The binder, an antibody Fv, covered a surface of a YraN family protein from a Bacteroidota bacterium that combined a helical stretch with neighbouring strands and loops. All structures and binding effects described here were predicted by computation, and none should be taken as an experimental result.

Target sequence: MGPYGEALAAAYLRTQGYRLLFQNWRSGPHEIDLIAWHQGELAFIEVRTVSAHAPSPPETSIGPSKQAALHRAIQHFLQENPAYSALPARIDIVAIRLTHPPEVVLLPDAFR

Starting design: VH: QVQLQQSGADLVRPGASVKLSCTASGFRSIHDFMHWVKQRPEQGLEWIGRILPVNGDTKYAPKFQDKATLTADTSSNTAYLQLSSLTSEDTAVYYCGRVLSKKSWGQGTTLTVSS VL: DIVMTQSQKLMSTSVGDRVSITCKASQIVGEYVAWYQQKPGQSPKPLIYLADDRNTGVPDRFTGSGSGTDFTLTINNVQSDDLADYFCLQLKTDSLTFGAGTKLELK

Binder residues carry the prefix H: (heavy chain) or L: (light chain), and target residues have none. Numbering is sequential along each chain and follows no antibody convention. Initially, CDR-H1 lay against the helix running from His71 to Leu78, while the light chain reached Arg19, Trp37 and the segment from Pro82 to Ala86. Each round was built on, and compared with, the best design so far, termed the incumbent.

## Round 1: H:28, H:31 and L:91

The combination of H:Arg28Asn, H:His31Ile and L:Leu91Ile was predicted to be advantageous and became the incumbent. In CDR-H1, H:Arg28 had formed salt bridges with Glu41 and Asp109 but lay near the like-charged Arg112; the neutral asparagine simply rested against Arg112. H:His31 had contacted the helix, hydrogen-bonding to His71, whereas isoleucine reached from Ile74 to the strand residues Ala89, Arg90 and Ile91. In CDR-L3, L:Ile91 turned marginal contacts into packing against Ala86 and Leu87. Better nonpolar packing and relieved repulsion may both have helped, but no replacement could be credited individually.

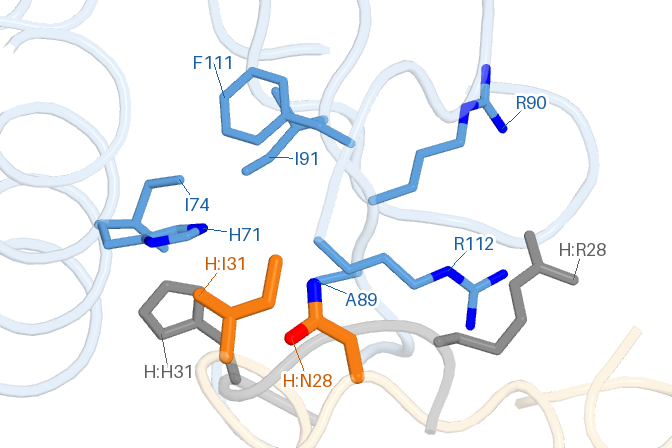
H:His31Ile and H:Arg28Asn near Ile74, Ile91 and Arg112, with old side chains gray, new ones orange and target residues blue. The close-ups each come from a single predicted structure, whose polar contacts are dashed; the discussion ignores those that don't recur across predictions.

## Round 2: H:28

H:Asn28Thr had a negative predicted effect and was discarded. Asparagine had lain against Arg112, but the threonine variant could not be placed reliably on the target. A shorter, branched side chain may have fitted this loop less well.

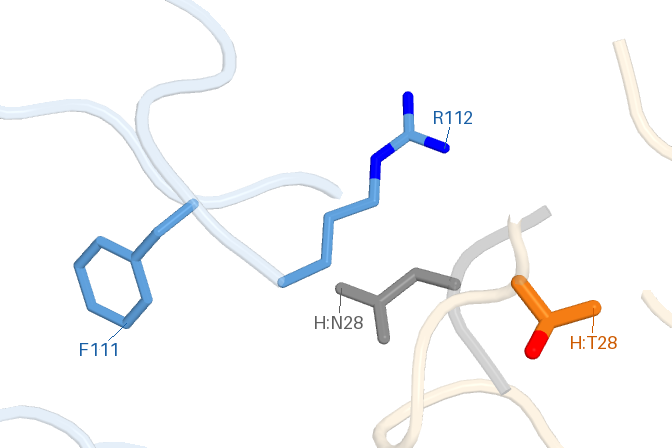
H:Asn28Thr beside Phe111 and Arg112.

## Round 3: H:32

The predicted effect of H:Asp32Asn was positive, and it was carried forward. The amide kept the hydrogen bond to the Ala89 backbone and added packing against that residue. A neutral group was probably easier to shield from water than a carboxylate. The gain came despite the loss of L:Tyr32 packing against Tyr84 and of the salt bridge between L:Asp52 and Arg19.

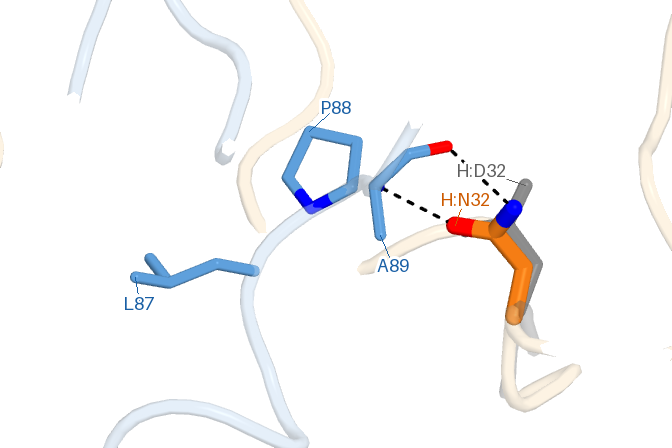
H:Asp32Asn with Leu87, Pro88 and Ala89.

## Round 4: H:32

H:Asn32Phe was predicted to be severely damaging and was rejected. No dependable binding geometry emerged. The phenyl ring could not reproduce a side-chain hydrogen bond to Ala89 and was plausibly too bulky for that spot.

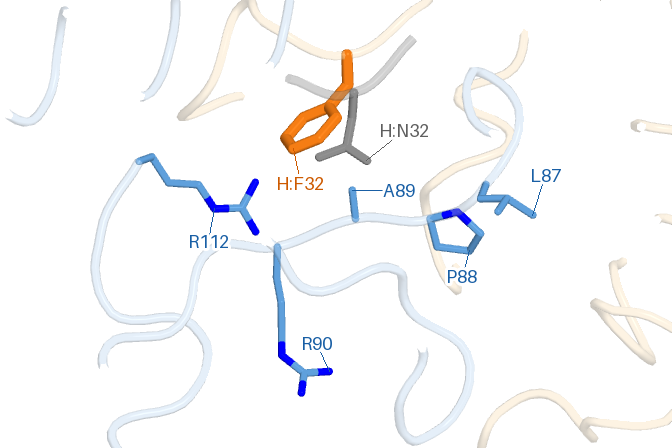
H:Asn32Phe near Pro88, Ala89 and Arg90.

## Round 5: H:100

For H:Leu100Lys, in CDR-H3, the predicted effect was strongly negative, so the incumbent stood. Leucine had only grazed Gly40, Ala86, Leu87 and Pro88, yet with lysine the complex could not be modelled with confidence. These nonpolar neighbours probably offered no compensation for a charge.

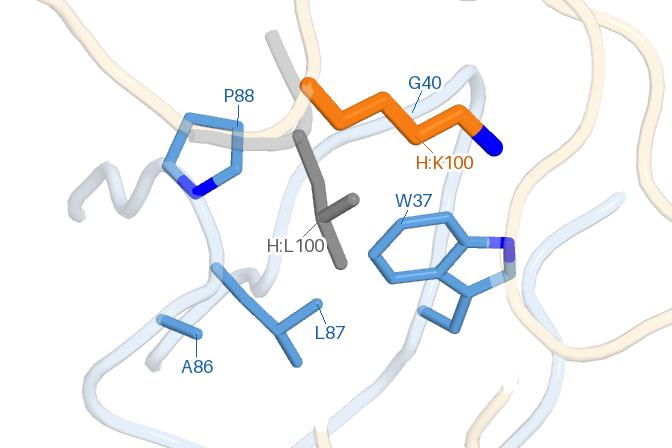
H:Leu100Lys among Gly40, Ala86, Leu87 and Pro88.

## Round 6: H:28, H:31 and H:32

Together, H:Asn28Thr, H:Ile31Phe and H:Asn32Tyr were predicted to be damaging and were dropped. Threonine scarcely reached Arg112, phenylalanine exchanged the isoleucine's contacts for His71, and tyrosine left Ala89 for His71, Ile74 and Leu78. H:Leu52 and H:Asp57 gained contacts with Gln79, but H:Ile30 lost His71 and Gln75, and H:Arg98 lost its salt bridge with Glu41. The loop appeared to have traded its hold on the strand for helix contacts, although the threonine, already unfavourable alone, may have contributed.

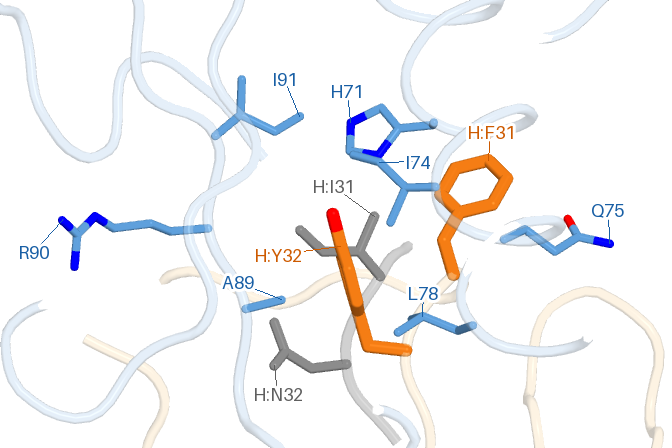
H:Ile31Phe and H:Asn32Tyr with His71, Ile74, Leu78 and Ala89.

## Round 7: H:100

H:Leu100Ile was predicted to be tolerated, with no clear gain, and was not adopted. Isoleucine packed against Pro88, which leucine had merely brushed. Preserving nonpolar character seemed to matter more than the exact branching.

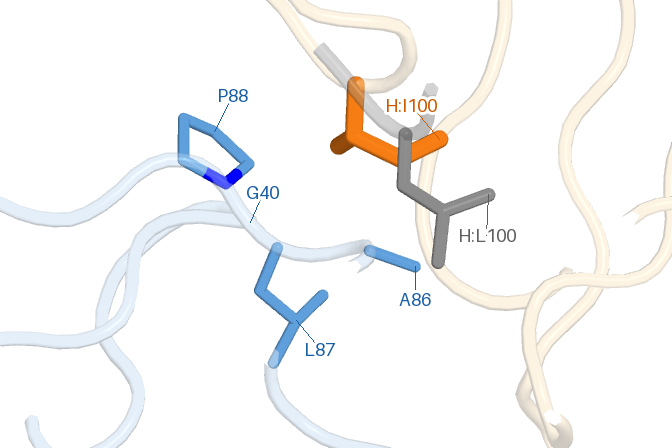
H:Leu100Ile beside Leu87 and Pro88.

## Round 8: H:101

A large negative effect was predicted for H:Ser101Met, and serine was retained. This CDR-H3 residue went from a glancing contact with Pro88 to packing against both Pro88 and Glu41. The added contacts did not explain the result, though crowding near the charged Glu41 was one possibility.

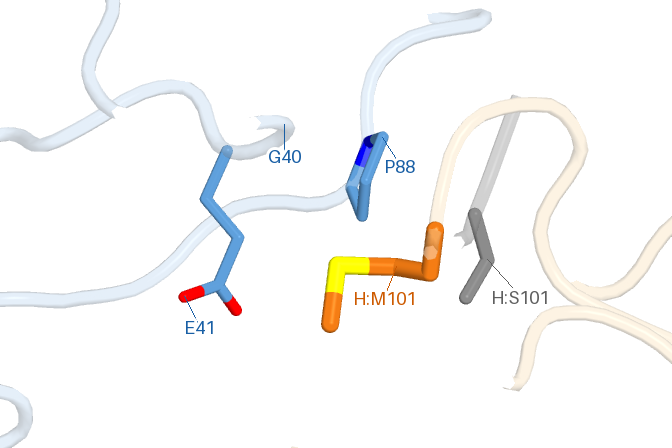
H:Ser101Met with Gly40, Glu41 and Pro88.

## Round 9: H:32, H:33 and L:53

H:Asn32Ser, H:Phe33Asn and L:Asp53Phe had a negative predicted effect as a set and were not kept. Serine preserved the hydrogen bond to Ala89 but not the packing, and H:Asn33 replaced ring contact with Ser85 by a bond to its backbone. In CDR-L2, phenylalanine gave up the hydrogen bond to Trp37 and only skimmed Arg19. Nearby CDR-H1 residues gained contacts with Ala89 and Arg112, but H:Ile30 lost its bond to Gln75, and H:Arg98 lost Glu41 and Pro88. The cost could not be assigned to any one replacement.

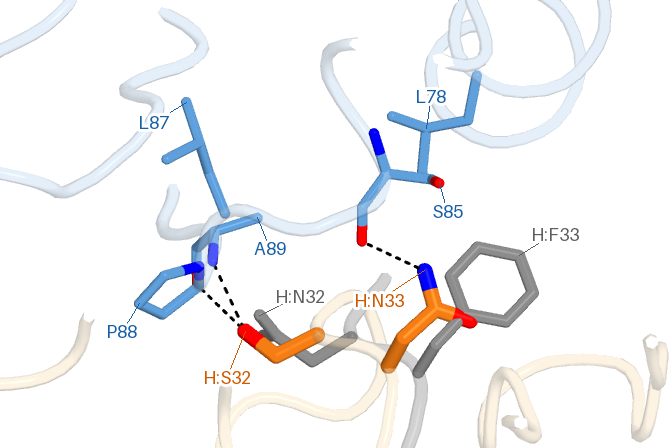
H:Asn32Ser and H:Phe33Asn near Leu78, Ser85 and Ala89.

## Round 10: H:31, H:52 and L:50

Combining H:Ile31Leu, H:Leu52Arg and L:Leu50Glu was predicted to be highly damaging, leaving the incumbent in place. Previously, H:Ile31 had packed between helix and strand, H:Leu52 in CDR-H2 had just reached Gln75, and L:Leu50 in CDR-L2 had made no lasting contact. The variant's placement was too uncertain to distinguish the altered shape at H:31 from the introduced charges as a cause.

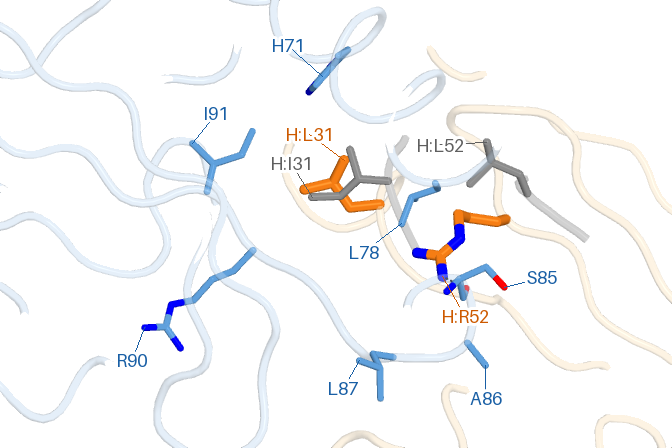
H:Ile31Leu and H:Leu52Arg with His71, Leu78 and Ile91.

## Round 11: H:31

H:Ile31Asp was rejected, its predicted effect being strongly negative. The modelling yielded no trustworthy complex. Aspartate presumably could not replace the hydrophobic contact with Ile74, Ala89 and Ile91, even with the positive Arg90 close by.

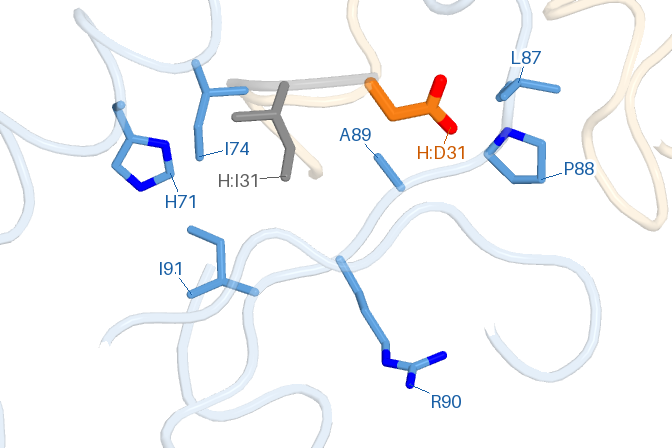
H:Ile31Asp near Ile74, Ala89, Arg90 and Ile91.

## Round 12: H:35

H:His35Tyr, in CDR-H1, was predicted to be damaging and was set aside. Histidine had been only loosely in touch with Ser85 and Ala86; tyrosine hydrogen-bonded to the Ser85 backbone and pressed against Ala86. However, the salt bridge from H:Arg98 to Glu41 disappeared, suggesting that the larger ring disturbed a more valuable interaction.

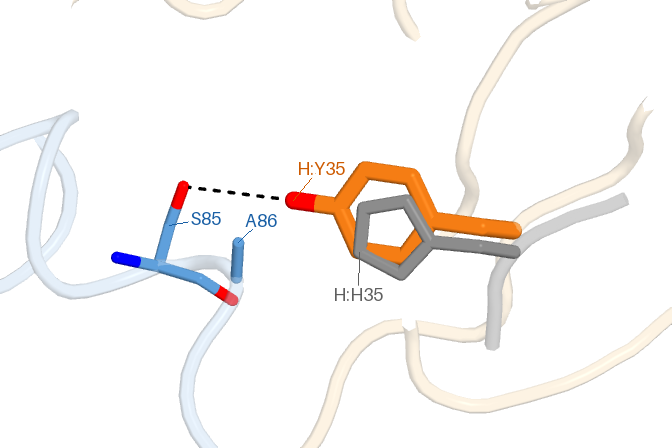
H:His35Tyr beside Ser85 and Ala86.

## Round 13: L:55

The predicted effect of L:Asn55Ala was neutral, and the incumbent was unchanged. Neither side chain at this CDR-L2 position engaged the target consistently, which probably accounted for the indifference.

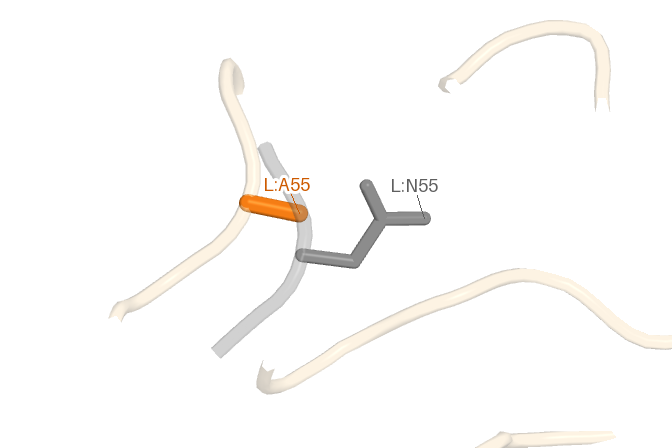
L:Asn55Ala, with no target residue close enough to be drawn.

## Round 14: H:30

H:Ile30Ser was predicted to be highly advantageous and produced a new incumbent. Serine gave up packing against His71 while keeping the backbone hydrogen bond to Gln75. H:Asn28 now hydrogen-bonded to His71 and the Phe111 backbone, and the framework residue L:Tyr49 to the Gly40 backbone. The smaller side chain may have let CDR-H1 settle so that its neighbour could make these bonds.

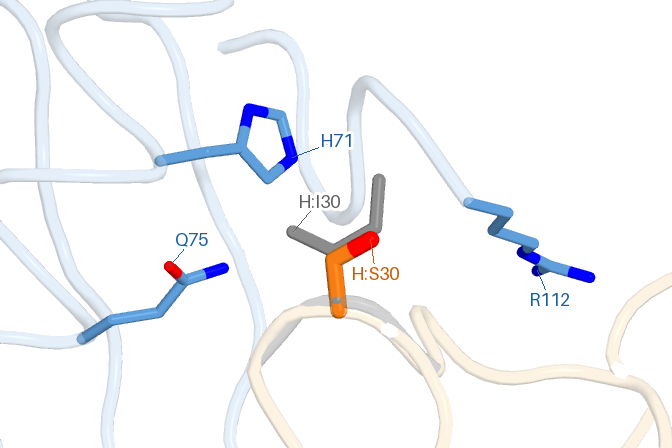
H:Ile30Ser with His71, Gln75 and Arg112.

## Round 15: H:98

With H:Arg98Gln, in CDR-H3, the predicted effect was negative, and arginine was kept. Glutamine still lay against Pro88 but could not form the salt bridge with Glu41, and H:Asn28 lost its bonds to His71 and Phe111. New packing of H:Ser30 against His71 and H:Leu100 against Leu87 did not compensate, which suggested that the charge pair helped to position the heavy chain.

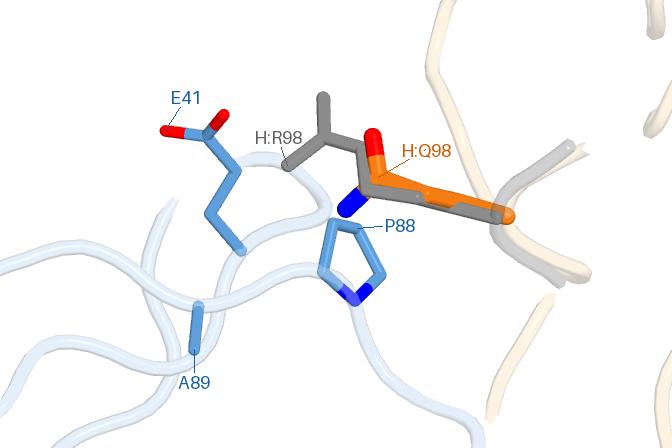
H:Arg98Gln with Glu41, Pro88 and Ala89.

## Round 16: H:100

H:Leu100Met was predicted to be tolerated but did not displace the incumbent. Methionine made fuller contact with Leu87 and Pro88 than leucine had, while L:Tyr49 lost its hydrogen bond to Gly40. The gain and the loss may have roughly cancelled.

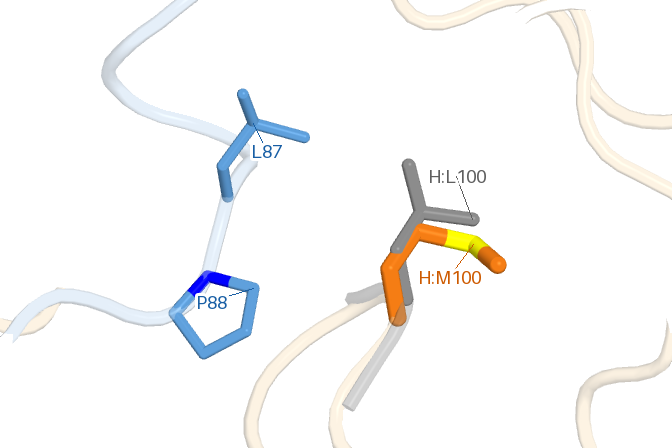
H:Leu100Met beside Leu87 and Pro88.

## The final design and the target's preferences

The best design was that of round 14, carrying H:Arg28Asn, H:Ile30Ser, H:His31Ile, H:Asp32Asn and L:Leu91Ile. It was predicted to be far better than the starting design, with a confidently modelled interface.

Final design: VH: QVQLQQSGADLVRPGASVKLSCTASGFNSSINFMHWVKQRPEQGLEWIGRILPVNGDTKYAPKFQDKATLTADTSSNTAYLQLSSLTSEDTAVYYCGRVLSKKSWGQGTTLTVSS VL: DIVMTQSQKLMSTSVGDRVSITCKASQIVGEYVAWYQQKPGQSPKPLIYLADDRNTGVPDRFTGSGSGTDFTLTINNVQSDDLADYFCLQIKTDSLTFGAGTKLELK

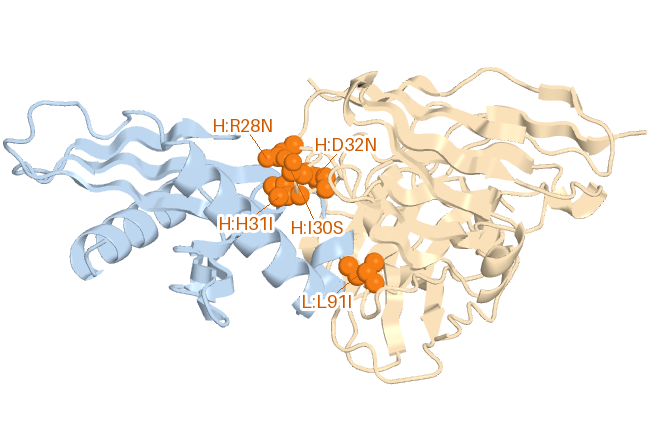
The final complex, with the target pale blue, the binder pale orange and side chains differing from the start shown as orange spheres.

The predictions favoured a CDR-H1 of compact side chains: asparagine at H:28 for His71, Phe111 and Arg112, a small serine at H:30, isoleucine at H:31 for the patch around Ile74 and Ile91, and a neutral amide at H:32 for the Ala89 backbone. In CDR-H3, they favoured arginine at H:98 opposite Glu41, a nonpolar residue at H:100 and a small one at H:101.

The remaining contacts were not tested by single replacements. H:Phe33 covered Leu78 and Ser85, L:Tyr49 met Trp37 and Gly40, and L:Asp53 paired with Arg19 and Trp37. L:Tyr32, L:Ile91, L:Asp94 and L:Leu96 lay along the segment from Pro82 to Ala86.

The predictions argued against aspartate at H:31, lysine at H:100, threonine at H:28 and added bulk at H:32, H:35 or H:101. Extra contacts alone were no guarantee of improvement, and every variant seen to lose the salt bridge from H:Arg98 to Glu41 was predicted to fare worse.